Researcher: The target is a general stress protein FMN-binding split barrel domain-containing protein from Hyphomicrobiales: MSNDDTRDQDRVWDLMKKIGFAMLVTRDGDRLRARPMSAYLARDENMVYFLTDARHHKDEEIARSPQVNLSFADASSQKYVSITGTAAISNDRGKIRELFTTTAKAWWDSAEDPNIRLLRITPDDAEFWDSPGTVVSYVKMAAAAVTGTRPDVGDNRKVAM

The starting minibinder is: GEELKKELKDFLKSFGGLFSPNSVKFLLKNATDKQISDFLNKAKNYKDDIEMVVLYYAAFFTSVAKNVDPEAFKEFF

What is the site like?

Modeller: It is mostly strands and loops. Target Phe21, Met23 and Pro36 offer a nonpolar surface, with Arg33, Arg35, Asp74 and Glu127 supplying charge. The binder meets it with its fourth helix, a loop around Leu18 and its tail. All structures and binding outcomes here are predictions, and none is a measurement.

Researcher: Each mutant is compared with the template, the best binder so far. What about leucine 18 to tyrosine with threonine 62 to isoleucine?

Modeller: Predicted affinity decreases sharply, with no reliable placement of the binder. Leu18 lies against target Leu32, Arg33 and Ala34, where a ring may crowd it. Isoleucine also lacks the hydroxyl for Thr62's hydrogen bond to the target's Ala73 backbone.

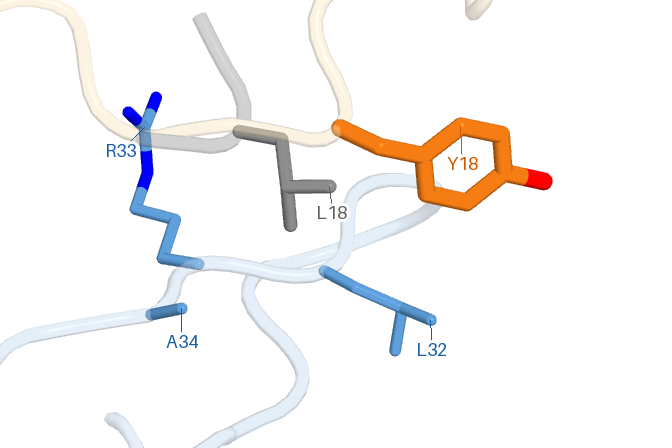
Leucine 18 to tyrosine beside target Leu32, Arg33 and Ala34, with the old side chain gray, the new orange and the target blue. The close-ups each come from a single predicted structure, whose polar contacts are dashed; some don't hold up in repeat predictions, and the text doesn't count them.

Researcher: Leucine 18 to phenylalanine, phenylalanine 61 to asparagine, phenylalanine 73 to tyrosine and lysine 74 to arginine?

Modeller: These are predicted to weaken binding greatly, leaving the docking uncertain. Binder Phe61 and Phe73 both rest on target Phe21, which probably suits polar replacements poorly, but no swap can be singled out.

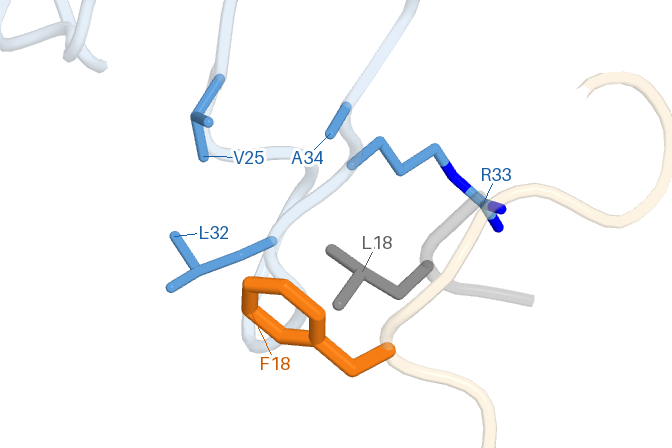
Leucine 18 to phenylalanine near target Val25, Leu32, Arg33 and Ala34.

Researcher: Leucine 18 to tryptophan, glutamate 51 to arginine and phenylalanine 61 to valine?

Modeller: Predicted affinity decreases steeply, and no clear complex emerges. Arginine could complement target Glu127, but tryptophan may overfill the space at the loop, while valine has less reach toward target Phe21 and Pro36.

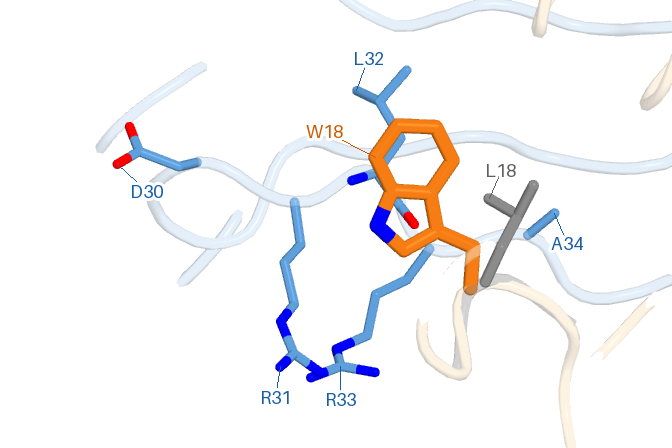
Leucine 18 to tryptophan beside target Asp30 through Ala34.

Researcher: Glycine 17 to tyrosine, leucine 18 to tyrosine and phenylalanine 77 to threonine?

Modeller: The mutant is predicted to weaken binding severely, and its position is unresolved. Adjacent rings may disturb the backbone hydrogen bond from binder Leu18 to target Ala34. The tail also gives up the ring that covers target Pro36 and Trp107.

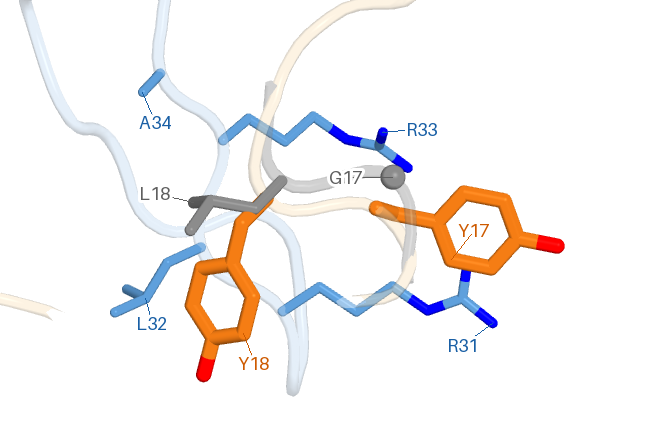
Glycine 17 to tyrosine and leucine 18 to tyrosine beside target Arg31 through Ala34.

Researcher: Serine 20 to glutamate and glutamate 51 to glutamine?

Modeller: Predicted affinity increases, and this becomes the template. Binder Glu20 keeps the backbone hydrogen bond with target Ala34 and adds a salt bridge to Arg35. Binder Gln51 removes a negative charge near target Glu127 and hydrogen-bonds to both it and Ser82. Binder Phe61 also reaches target Met23. Better charge matching at either position could explain the gain.

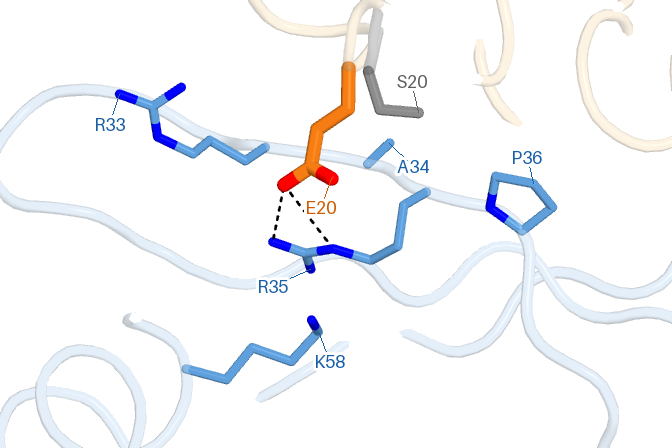
Serine 20 to glutamate near target Arg33, Ala34, Arg35 and Pro36.

Researcher: Tyrosine 57 to arginine, threonine 62 to serine and phenylalanine 77 to leucine?

Modeller: There is a large decrease in predicted affinity. Binder Arg57 still touches target Met23, and Ser62 bonds to the target's Ala73 backbone, which Thr62 only grazes in this template. The tail rearranges: Leu77 leaves target Pro36 for Trp107 and Trp108, and Lys74 loses target Ala106. Its new contacts apparently fail to compensate.

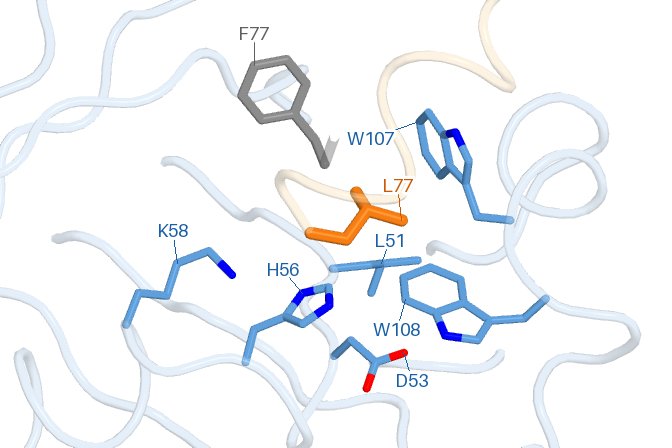
Phenylalanine 77 to leucine near target Asp53, Lys58, Trp107 and Trp108, with the template laid onto the new pose.

Researcher: Glycine 17 to alanine and glutamate 20 to lysine?

Modeller: The pair is predicted to weaken binding markedly. Binder Lys20 brings positive charge to target Arg33 and Arg35, and both the salt bridge and the backbone bond to target Ala34 disappear. Repulsion is the likely cause, though Ala17, which hardly meets the target, could strain the loop.

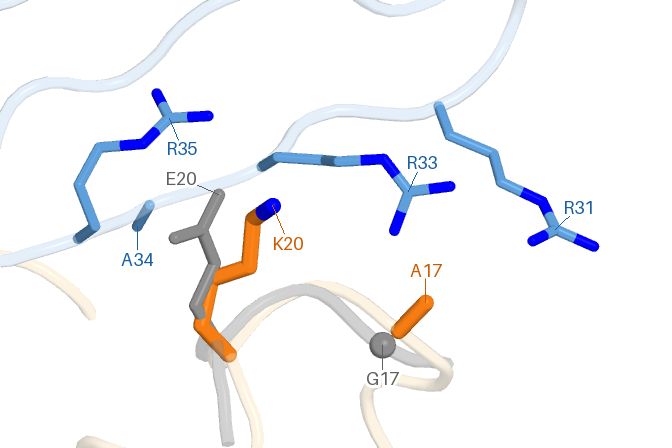
Glutamate 20 to lysine and glycine 17 to alanine near target Arg31, Arg33, Ala34 and Arg35.

Researcher: Leucine 55 to glutamate and alanine 59 to arginine?

Modeller: Predicted affinity decreases heavily, without a dependable binding arrangement. Binder Leu55 nestles against target Ser71, Ser82 and Trp129, and Ala59 against target Ala73 and Ala75. Burying charges there is probably costly.

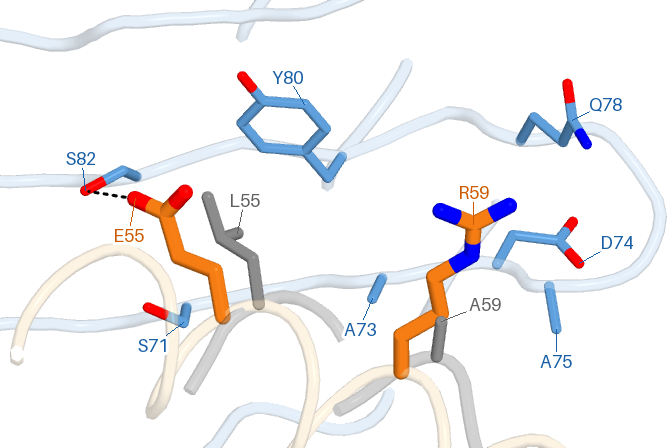
Leucine 55 to glutamate and alanine 59 to arginine near target Ser71, Ala73, Ala75 and Ser82.

Researcher: Phenylalanine 15 to tyrosine, lysine 47 to arginine and threonine 62 to asparagine?

Modeller: This is predicted to strengthen binding, so all three swaps carry forward. Binder Asn62 hydrogen-bonds to the target's Ala73 backbone, although Phe61 and Ala65 slip off target Phe21. The other swaps make no lasting target contact, which points to the amide without proving it responsible.

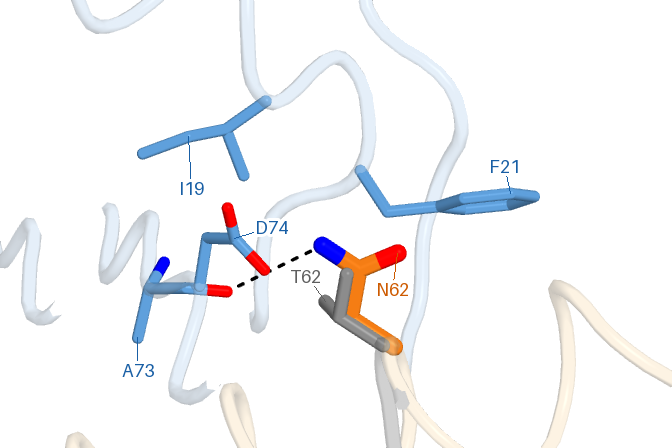
Threonine 62 to asparagine near target Ile19, Phe21, Ala73 and Asp74.

Researcher: Lysine 42 to leucine, tyrosine 46 to glutamate, aspartate 49 to asparagine and alanine 59 to glycine?

Modeller: Predicted affinity increases, making this the template. The new residues have little or no target contact, with Gly59 only brushing target Ala73 and Ala75. However, binder Phe61 returns to target Phe21, and Asn62 now lies against that residue and bonds to its backbone. Binder Lys66 loses its salt bridge to target Asp74. Perhaps glycine lets the helix settle differently.

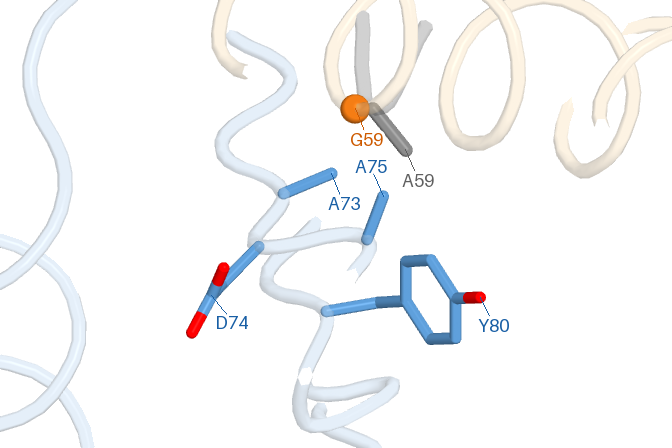
Alanine 59 to glycine near target Ala73, Asp74, Ala75 and Tyr80.

Researcher: Glycine 1 to serine, glutamate 2 to aspartate, glutamine 51 to lysine and tyrosine 57 to phenylalanine?

Modeller: Predicted affinity decreases substantially. Binder Lys51 forms a salt bridge with target Glu127 but gives up glutamine's hydrogen bonds, and Phe57 stays on target Met23. Binder Ser23 loses target Pro36, while Ala65's contact and Asn62's hydrogen bond with target Phe21 vanish. An added salt bridge does not guarantee a better overall fit.

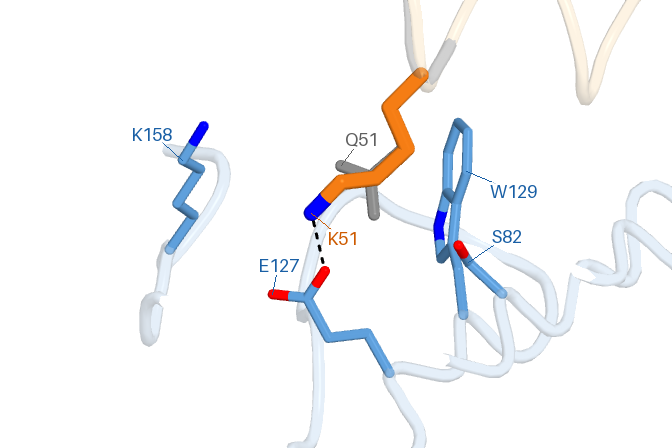
Glutamine 51 to lysine near target Ser82, Glu127 and Trp129.

Researcher: Glutamate 20 to lysine, leucine 42 to isoleucine, phenylalanine 61 to alanine and phenylalanine 77 to leucine?

Modeller: Together they are predicted to weaken binding drastically, with no trustworthy pose. Lysine would again face target Arg35, and both rings on target Pro36 are removed.

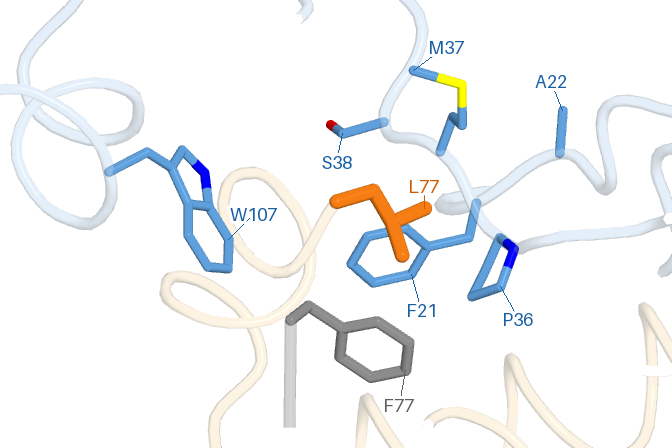
Phenylalanine 77 to leucine near target Phe21, Pro36 and Trp107, with the mutant laid onto the template's pose.

Researcher: Glutamine 51 to serine, phenylalanine 61 to leucine and asparagine 62 to alanine?

Modeller: A steep decrease in predicted affinity follows. Binder Ser51 seems too short to reach target Ser82 and Glu127. Leu61 keeps target Phe21 and Pro36 but misses Met23, and Ala62 has no amide to bond with the target backbone.

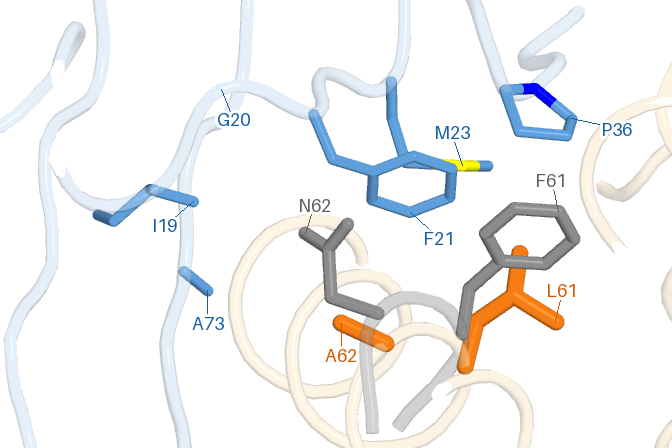
Phenylalanine 61 to leucine and asparagine 62 to alanine near target Phe21, Met23, Pro36 and Ala73.

Researcher: Phenylalanine 19 to valine and glutamate 20 to aspartate?

Modeller: Predicted affinity decreases. Binder Asp20 keeps the charge but loses the backbone bond to target Ala34 and the contact with Arg35, while Val19 loses a faint touch on target Ala34. Side-chain length may matter, or valine may reshape the loop.

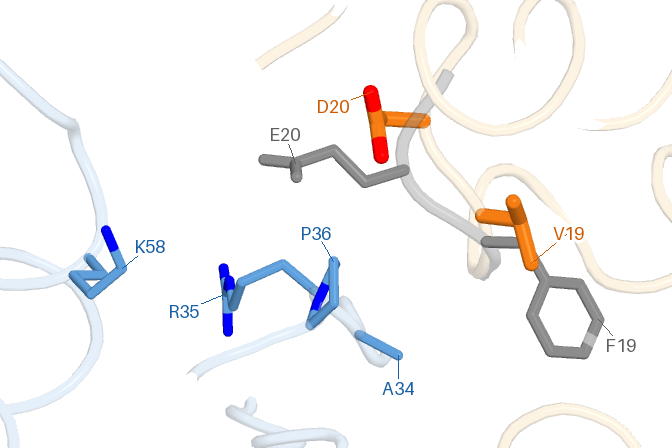
Glutamate 20 to aspartate and phenylalanine 19 to valine near target Ala34, Arg35 and Pro36.

Researcher: Alanine 58 to asparagine and serine 63 to alanine?

Modeller: These are predicted to weaken binding greatly, and the binder finds no convincing position. Its Ala58 fits against target Met23 and Ser71, probably leaving little room for an amide. Ser63 only skims target Ala75, making it the less likely cause.

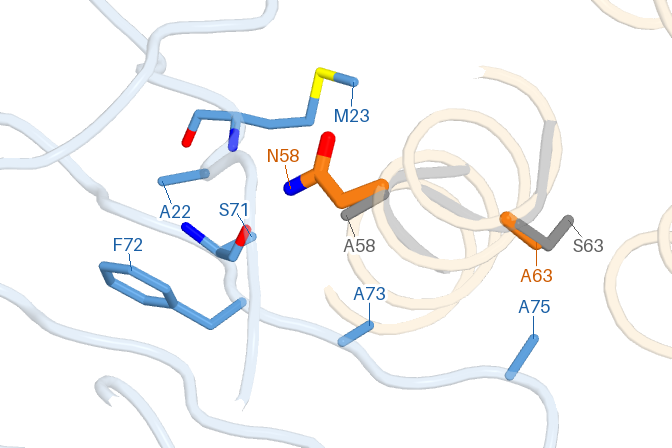
Alanine 58 to asparagine and serine 63 to alanine near target Met23, Ser71 and Ala75, with the mutant laid onto the template's pose.

Researcher: Leucine 42 to tryptophan, alanine 65 to tryptophan and lysine 66 to arginine?

Modeller: Predicted affinity decreases sharply. Binder Trp42 reaches target Ala75, Trp65 sits on target Phe21, and Arg66 bonds to target Asp74 and the Ile19 backbone. Yet binder Asn62 no longer rests against target Phe21, and Lys74 loses target Trp107. The extra bulk may displace them, but the contacts don't clearly explain so large a drop.

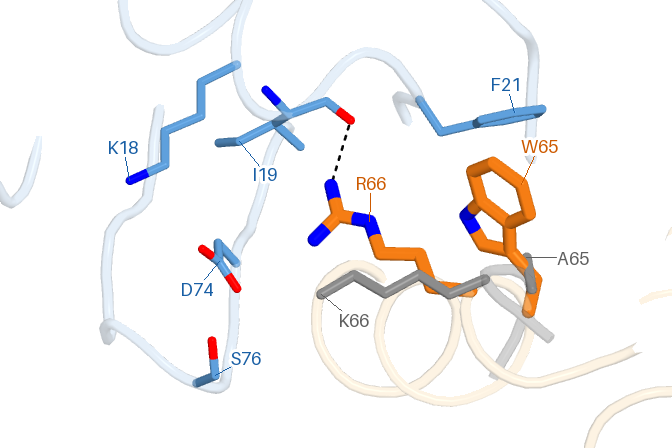
Lysine 66 to arginine and alanine 65 to tryptophan near target Ile19, Phe21 and Asp74.

Researcher: Methionine 52 to aspartate, valine 54 to threonine, alanine 58 to glutamine and alanine 65 to valine?

Modeller: The mutant is predicted to weaken binding severely, leaving its placement in doubt. Binder Met52 covers target Trp129, and Val54 and Ala58 cover target Met23. All three become polar, probably a poor match for those surfaces.

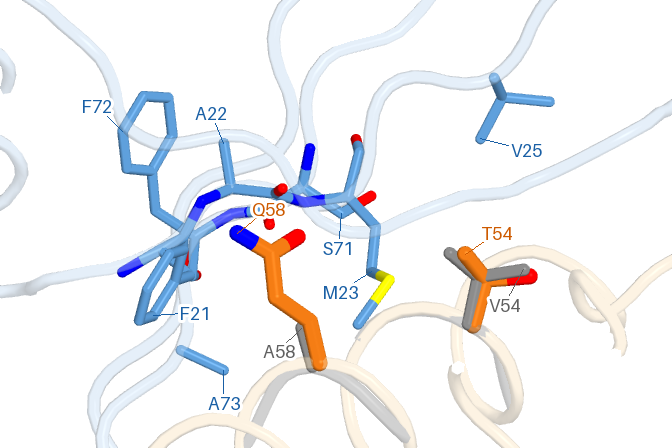
Alanine 58 to glutamine and valine 54 to threonine near target Met23, Val25 and Ser71, with the mutant laid onto the template's pose.

Researcher: Which design comes out best?

Modeller: The template carrying Tyr15, Glu20, Leu42, Glu46, Arg47, Asn49, Gln51, Gly59 and Asn62. Its predicted affinity is far above the starting binder's, and its interface is modelled with confidence: GEELKKELKDFLKSYGGLFEPNSVKFLLKNATDKQISDFLNLAKNERDNIQMVVLYYAGFFNSVAKNVDPEAFKEFF

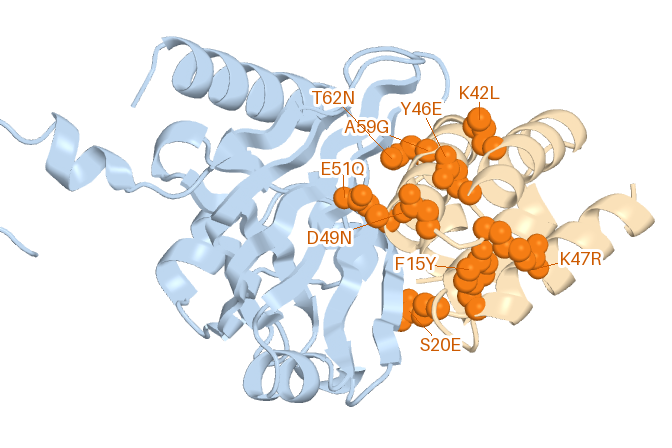
The final complex, with the target pale blue, the binder pale orange and side chains that differ from the start as orange spheres.

Researcher: What does this target want from a binder?

Modeller: The swaps come in groups, so individual preferences are inferences. The predictions favor a nonpolar core: binder Phe61 across target Phe21, Met23 and Pro36, with Phe73 and Phe77 alongside, Val54 and Tyr57 on target Met23, and Met52 and Leu55 on target Trp129. Binder positions 58, 59 and 65 appear best kept small.

They also favor binder Leu18 and Glu20 pairing their backbones with target Ala34. Glu20 rests on target Arg35, though the salt bridge is absent from the final model. Amides suit binder position 51, facing target Ser82 and Glu127, and position 62, facing the backbone of target Phe21 and Ala73.

The predictions argue against rings at binder position 18, positive charge at 20, smaller side chains at 61 or 77, and polar or charged groups at 55 or 58.